The binder covers a mostly helical surface of lactose-binding lectin l-2-like isoform X1, from the clam Ruditapes philippinarum. Two stretches of helix offer aliphatic and aromatic side chains, bordered by polar groups and by a short piece of strand and loop. The binder is a 70-residue miniprotein that faces them with its second and third helices. All structures and outcomes described here are computer predictions, not measurements.

Target sequence: MSPTRFTIIFMLFWNIGAAVSLYKAEDLLKTAVNILNHLIANKHCSSSHHVCPDSWIRFHESCYLFPNKTYMFDDAEHVCIQYGSRLVHIESDFENTFLKNHMKSLKNANYWTGLTASSDRKSWIWHNTNTEAMFLDWSGHSPNNYHGDQECVFMEDAYDFQWNDFSCATKFKPVCEKNWTRLGL

Starting binder: GERERRRAEREKRRFAREVERWLAREEARGGDPELVFSVRYLLQMALAVPADTPYFRRLEAITRAAMALA

Predicted complex (target, then binder):
């Protein structure tokens, strides 16, 4: 018995799926190489060159602070600025996964990111640098209110810290981020 | 063929168990949290790729290289 038309279509569908999988595999490989190169670079640098201030958490090229009070978005940004930092910019799944895992170890809370709607509401921008976000981790129905006043983005505990858009007047905990500085030797 | 594919999948499962044991030991001895996190993340990437592809072998090698930094 020769293959049926459905068998041929199924095999073509498999081939399309394999091609998409290979495309994803190339991206995964690129990410994996970048992770390894960073780990190697860290090992060759003295640990005194790659430290964060007390109470800050080191990950990759950044230090993170989790202040324990809630603020409206603008006040949360101001708090981070007072620490010489900014509200977190999440630029990769690698960084996003780290932050989510850390947040799961803390008390139940929602966290502001630095992500906001652009003034023309056509894109999502990192507030401090005014750059368009290329990585996004929206919860299932988010963003769901482009026409409302939900212009700020937070990581939502109830949805495994996936992202949701919300009123900037809401009080959530900030997450502050700054790059390493070579601390005084 | 199918025989080669099944062997590759068995080798992938063996690799995964090896990495999980390494992660458990490294965590127990208080190893570098970023290294532990990174190796766990690399393992998940390797598990997402079919075992009978060159991409899996490359991800396996990268994961092992990261483990050797401990």
């Amino acid at each position: 018995m020769s293959p049926t038309r459905f068998t041929i279509i199924f095999m073509l569908f498999w081939n399309i799926g394999a091609a998409v999988s290979l495309y994803k595999a190339e991206d995964l490989l690129k990410t994996a190489v970048n992770i390894l190169n960073h780990l190697i670079a860290n090992k060759h640098c003295s640990s005194s060159h790659h430290v964060c201030p007390d109470s800050w958490i080191r990950f990759h090229e950044s230090c993170y602070l989790f202040p324990n009070k809630t603020y409206m978005f603008d006040d949360a940004e101001h708090v981070c600025i007072q620490y010489g930092s900014r509200l977190v910019h999440i630029e990769s799944d690698f960084e996003n996964t780290f932050l989510k895992n850390h947040m799961k170890s803390l008390k139940n809370a929602n966290y502001w990111t630095g992500l906001t709607a652009s003034s023309d509401r056509k894109s999502w921008i990192w507030h401090n640098t005014n750059t368009e976000a290329m990585f996004l981790d929206w919860s299932g129905h988010s963003p769901n209110n482009y026409h409302g006043d939900q212009e700020c983005v937070f990581m939502e505990d109830a949805y495994d810290f996936q992202w949701n858009d919300f009123s900037c007047a809401t009080k959530f905990k900030p997450v502050c981020e700054k790059n390493w500085t070579r601390l005084g030797l | 063929g199918e025989r080669e594919r099944r062997r590759a999948e068995r080798e992938k499962r063996r690799f995964a168990r090896e990495v999980e044991r390494w992660l458990a030991r490294e965590e127990a001895r208080g190893g570098d949290p970023e290294l532990v996190f990174s190796v766990r993340y690399l393992l998940q990437m390797a598990l997402a790729v079919p075992a009978d592809t060159p991409y899996f072998r490359r991800l396996e090698a990268i994961t092992r290289a990261a483990m050797a930094l401990a």

At the outset, the binder's second helix lays F37 and Y41 against the patch around target F94 and T97, with E34 reaching toward target H38, R58 and H60. Its third helix follows the target's long helix from A25 to K43. Mutations always refer to the binder, and each variant is built on, and compared with, the best design so far.

L35Q + M45K, both in the second helix, scores above the starting design. Binder M45 rested on target L28, T31 and A32; lysine keeps the L28 contact and adds a salt bridge to target D93. Glutamine at 35 only grazes target L39, which leucine packed against. Lysine's hydrocarbon stem and charged tip suit a spot where a leucine lies near an acid, and may account for the gain, though the mutations are not tested apart. Both are carried forward.

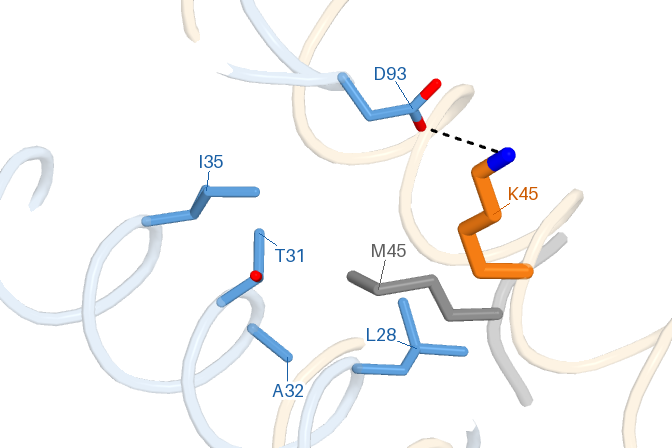
M45K near target L28, T31, A32, I35 and D93, with the old side chain in gray, the new one in orange and the target's residues in blue. In every panel, a dashed line is a polar contact in that particular model; the text counts only contacts that most of the models share.

With F37S + Y41M, in the middle of the second helix, the modelled interface deteriorates sharply. Serine holds none of the contacts that phenylalanine made with target F59, F94, T97 and F98. Methionine retains target I35 but gives up the tyrosine's other packing and its hydrogen bond to target D93, and the K45 salt bridge also disappears. New contacts elsewhere, including a salt bridge from binder D32 to target K43, apparently cannot make up for uncovering the aromatic patch.

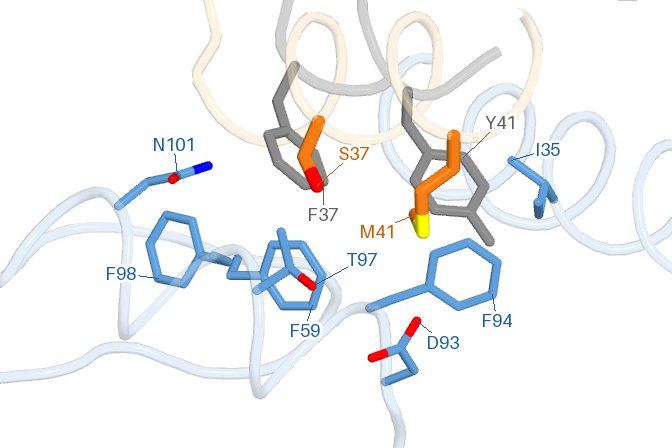
Y41M and F37S with target I35, F59, D93, F94, T97, F98 and N101.

E34K + S38A + Y41P scores far below the best design so far. No reliable bound arrangement emerges, so only the old contacts offer clues. Binder E34 hydrogen-bonded to target H38 and the backbone of H60, while S38 made only glancing contacts. Lysine brings positive charge toward target R58, and proline both removes the tyrosine ring and interrupts the helix's backbone hydrogen bonding. Either could be damaging.

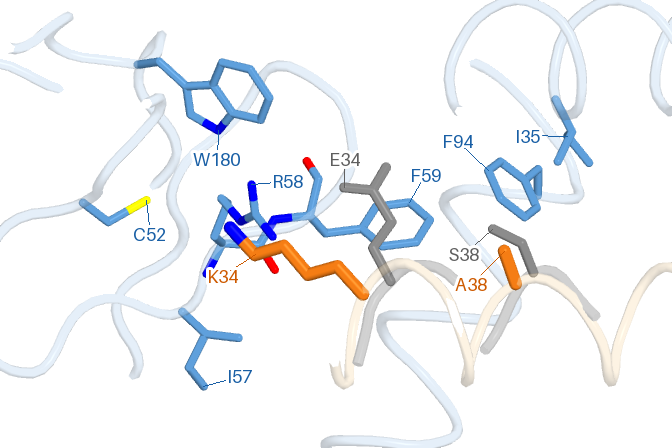
E34K and S38A, laid onto the earlier design's pose, with target residues including I35, R58, F59 and F94.

Next comes E34Y + L42Y, which is greatly inferior by the score. The model cannot place this binder with confidence. Tyrosine at 34 lacks the carboxylate that served the target's histidines, and at 42 it puts a large polar ring where leucine fitted against target A32 and I35. Lost hydrogen bonds and crowding are both plausible causes.

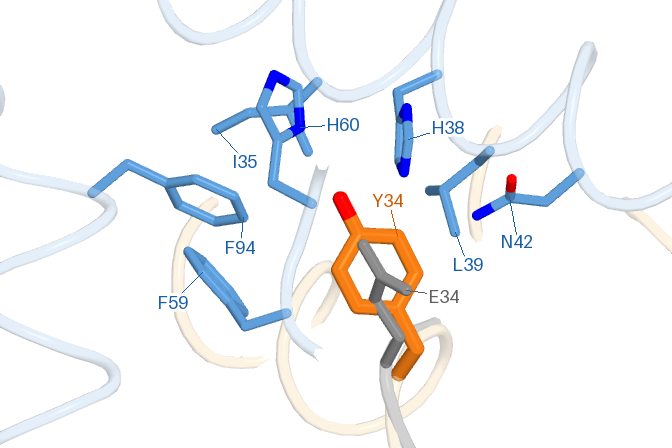
E34Y with target I35, H38, L39, N42, F59, H60 and F94.

Q35L + Y55E scores about level with the best design so far. Leucine at 35 regains its packing on target L39. In the third helix, glutamate at 55 still touches target A25 and L29 but loses the tyrosine's contact with L22. Either both positions are tolerant or the effects cancel, and neither mutation is kept.

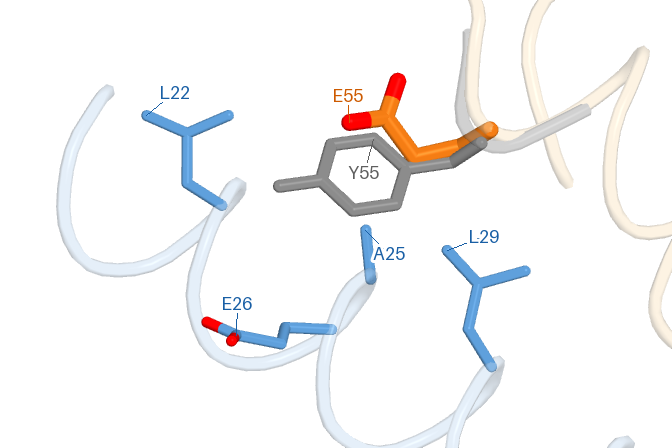
Y55E beside target L22, A25, E26 and L29.

With S38D + Y55L + R58M, the modelled interface improves. Where serine barely reached the target, aspartate packs against target I35, L39 and H60 and hydrogen-bonds to H60. Nearby, binder E34 adds a hydrogen bond to target N42 and packs against both histidines. In the third helix, L55 touches only target A25, M58 takes over the arginine's contact with target L29, and binder L59 loses that same partner. A short acid that can accept a hydrogen bond from histidine is an attractive explanation, although the credit belongs to the set. All three mutations are carried forward.

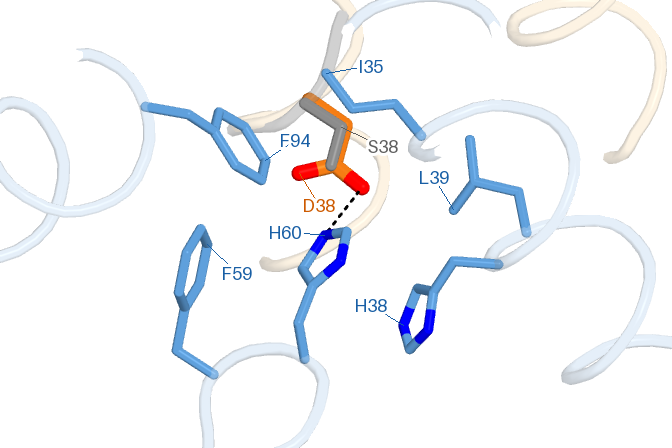
S38D among target I35, H38, L39, F59, H60 and F94.

F37V + Y41F falls far below this new best design by the score, and its placement on the target is uncertain. Valine is hydrophobic but probably too short to span the target's three phenylalanines, and it favors helices less. Phenylalanine at 41 preserves the ring but lacks the hydroxyl that bonded to target D93. Hydrophobicity alone seems insufficient for this pair.

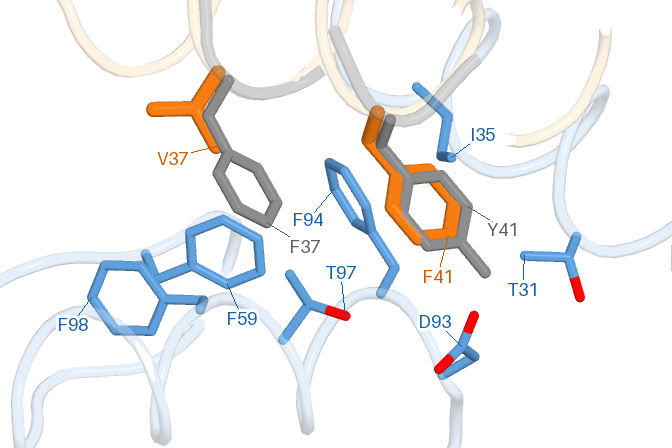
Y41F and F37V with target T31, I35, F59, D93, F94, T97 and F98.

D38S + L55Y restores two starting residues and is inferior by the score. Serine keeps only target L39 as a partner, losing I35 and the hydrogen bond to H60, and binder E34 no longer packs on target H38. Tyrosine recovers contact with target L22, evidently without compensating. Since M58 remains, the comparison suggests that D38, L55 or both contribute to the earlier gain.

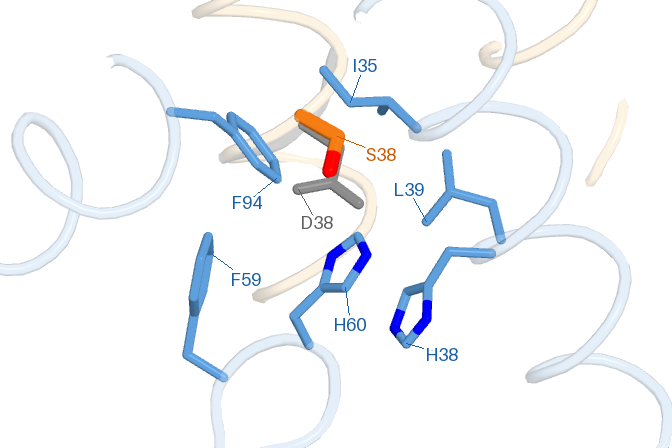
D38S with target I35, H38, L39, F59, H60 and F94.

The modelled interface deteriorates greatly with E34I + F37E + A66P, and no dependable pose is found. Isoleucine cannot reproduce the hydrogen bonds of E34 or its salt bridge to target R58. Glutamate at 37 offers a charge to an aromatic patch. Proline at 66, where alanine skimmed target L36 and L39, may distort the third helix. The blame cannot be divided among them.

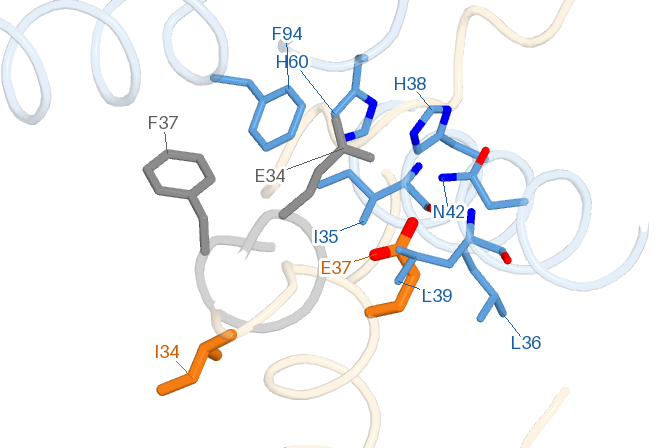
E34I and F37E, laid onto the earlier design's pose, with target I35, L36, H38, L39, N42, H60 and F94.

Y41M + K45F also scores far below the best design so far. These positions, a turn apart on the second helix, both engaged target D93, one by a hydrogen bond and the other by a salt bridge. The prediction settles on no clear complex, but neither replacement can supply those interactions, so the target's acid would probably lack a polar partner.

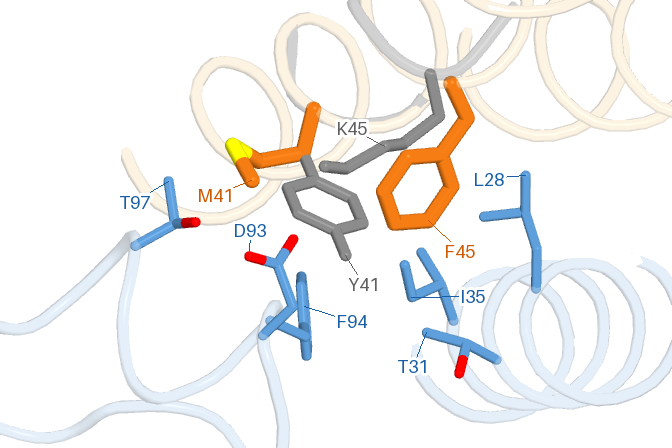
Y41M and K45F, laid onto the earlier design's pose, with target L28, T31, I35, D93, F94 and T97.

By the score, F37Y + L42F is far inferior. The binder again has no trustworthy placement, despite the modest chemical changes. A hydroxyl at 37 may be hard to accommodate among the target's phenylalanines, and a rigid ring at 42 may not fit against target A32 and I35. Both variants with an aromatic residue at 42 fare badly, though each carries another mutation.

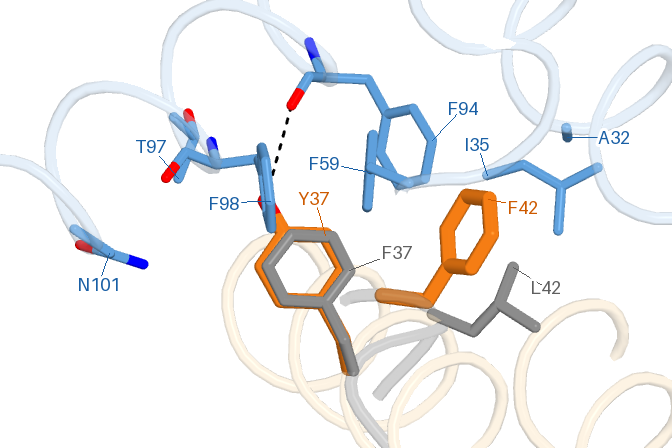
F37Y and L42F with target A32, I35, F59, F94, T97, F98 and N101.

D38E + L55I scores well below the best design so far, a large drop. Glutamate preserves the hydrogen bond to target H60 and the packing on I35 and L39, while isoleucine adds target L28 and L29 to the A25 contact. Packing against H60 at position 38 is lost, as is the bond from binder E34 to target N42. The longer acid may disturb this polar cluster, but the contacts do not explain the size of the drop.

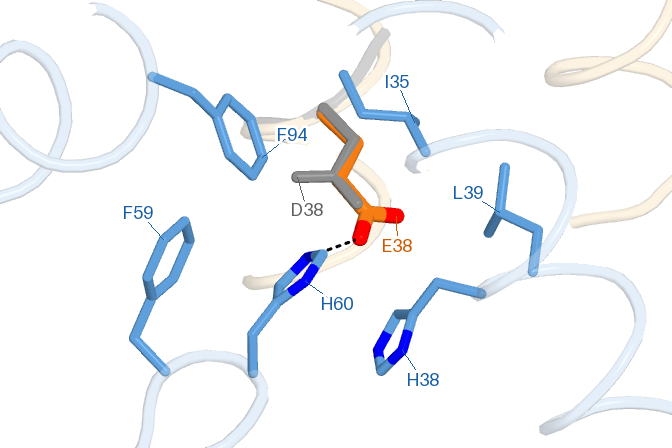
D38E with target I35, H38, L39, F59, H60 and F94.

For A65I + A66L, near the end of the third helix, the modelled interface deteriorates. Isoleucine touches target L36 as alanine did, and leucine turns a marginal contact into packing on target I35, L36 and L39. However, binder E34 loses its packing on target H38 and its bond to N42, and binder Y41 loses target I35. Extra bulk under the third helix may be shifting the second out of place.

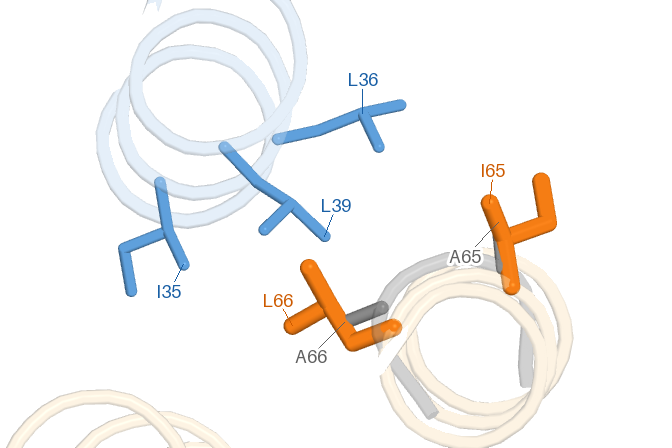
A66L and A65I against target I35, L36 and L39.

E34L + K45H + L69Y is inferior by the score. Leucine at 34 packs on target R58 and F98 but forfeits the glutamate's polar network. Histidine at 45 keeps target L28 and exchanges the D93 salt bridge for a hydrogen bond. At the end of the third helix, tyrosine retains target L39 and I40 but loses K43. The loss of charge pairing at both ends of the second helix's contact strip is a reasonable suspect.

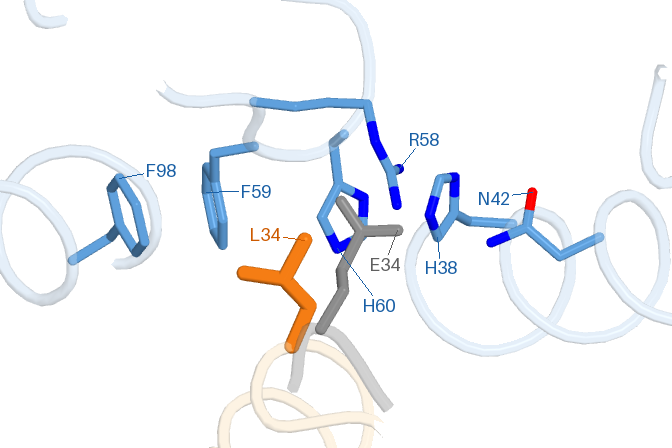
E34L with target H38, N42, R58, F59, H60 and F98.

The variant F37L + L55Q scores far lower than the best design so far and yields no convincing pose. Leucine lacks the broad, flat face that F37 presented to the target's aromatic patch. Glutamine replaces a leucine that touched only target A25. Because a variant with glutamate at 55 held level earlier, the change at 37 is the likelier cause.

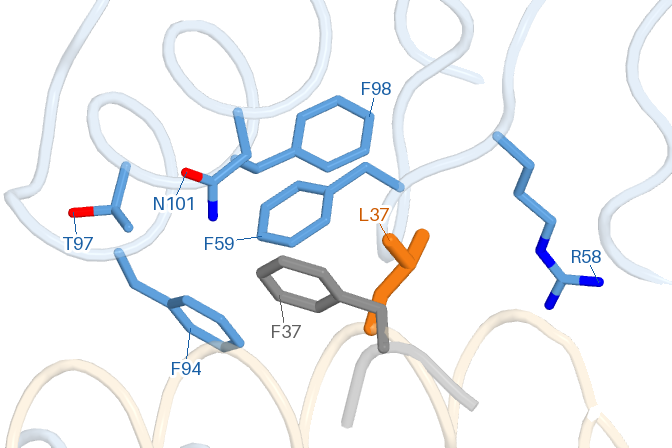
F37L with target R58, F59, F94, T97, F98 and N101.

With Y41F + A66E + L69Q, the modelled interface deteriorates severely, leaving the binder's position unresolved. Phenylalanine again removes the hydroxyl directed at target D93. Glutamate at 66 would bring charge close to target L36 and L39, and glutamine at 69 would put an amide where leucine covered target L39, I40 and K43. Polar groups probably suit this oily stretch poorly.

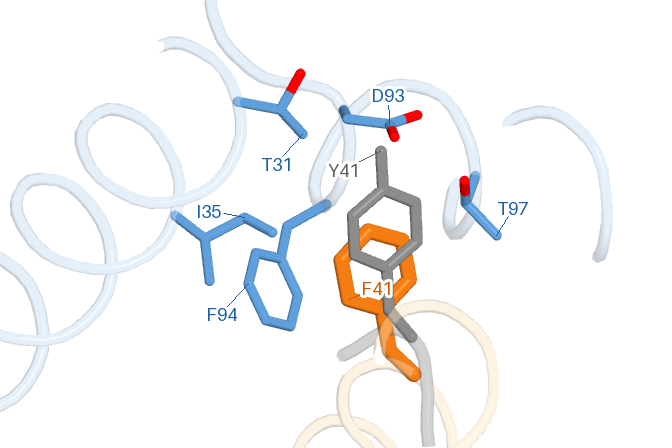
Y41F with target T31, I35, D93, F94 and T97.

E34G + D38S + A65W is far inferior by the score. Glycine at 34 merely brushes target L39 and serine at 38 packs on it alone, so both acids' links to the target's histidines are gone. Tryptophan at 65 adds target I40 to the L36 contact. That extra packing seems a poor exchange for the polar cluster, and glycine may also loosen the helix.

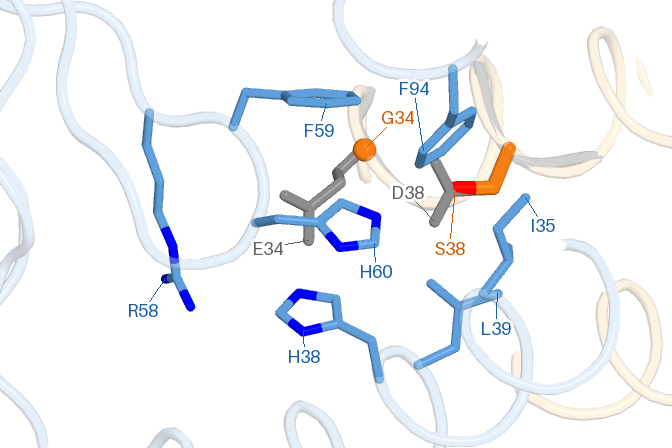
D38S and E34G with target I35, H38, L39, R58, F59, H60 and F94.

The best design overall carries L35Q + S38D + M45K + Y55L + R58M. It scores far above the starting design, and its interface is predicted with confidence.

Final binder: GERERRRAEREKRRFAREVERWLAREEARGGDPEQVFDVRYLLQKALAVPADTPLFRMLEAITRAAMALA

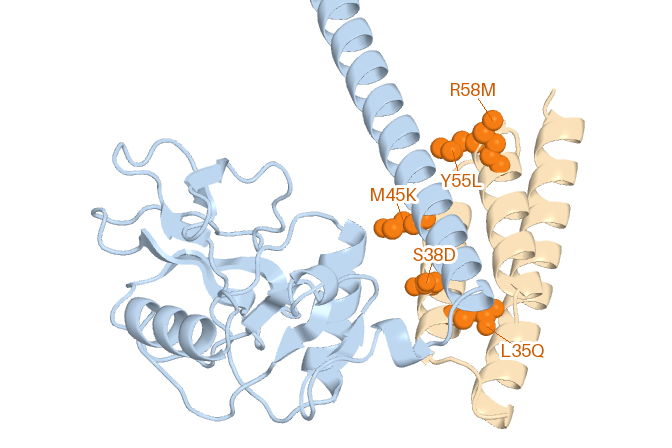
The whole final complex, with the target in pale blue, the binder in pale orange and the side chains that differ from the start as orange spheres.

For this target, the predictions favor an aromatic center flanked by well-matched polar groups, with the caution that no mutation is tested alone. Binder F37 covers target F59, F94, T97 and F98, while Y41 combines packing with a hydrogen bond to target D93. Every variant that alters either scores far lower. On one flank, the predictions favor glutamate at 34 and the shorter aspartate at 38, facing target H38, N42, R58 and H60. On the other, they favor lysine at 45, paired with target D93.

Along the target's long helix, the preferred binder side chains are nonpolar and moderate in size: leucine at 42 and 69, the untested L59 and I62, and alanine at 65 and 66. Positions 35 and 55 appear more forgiving. The predictions argue against removing the acids, putting rings at 42, adding bulk at 65 and 66, bringing polar groups to 66 and 69, or introducing proline into either contact helix.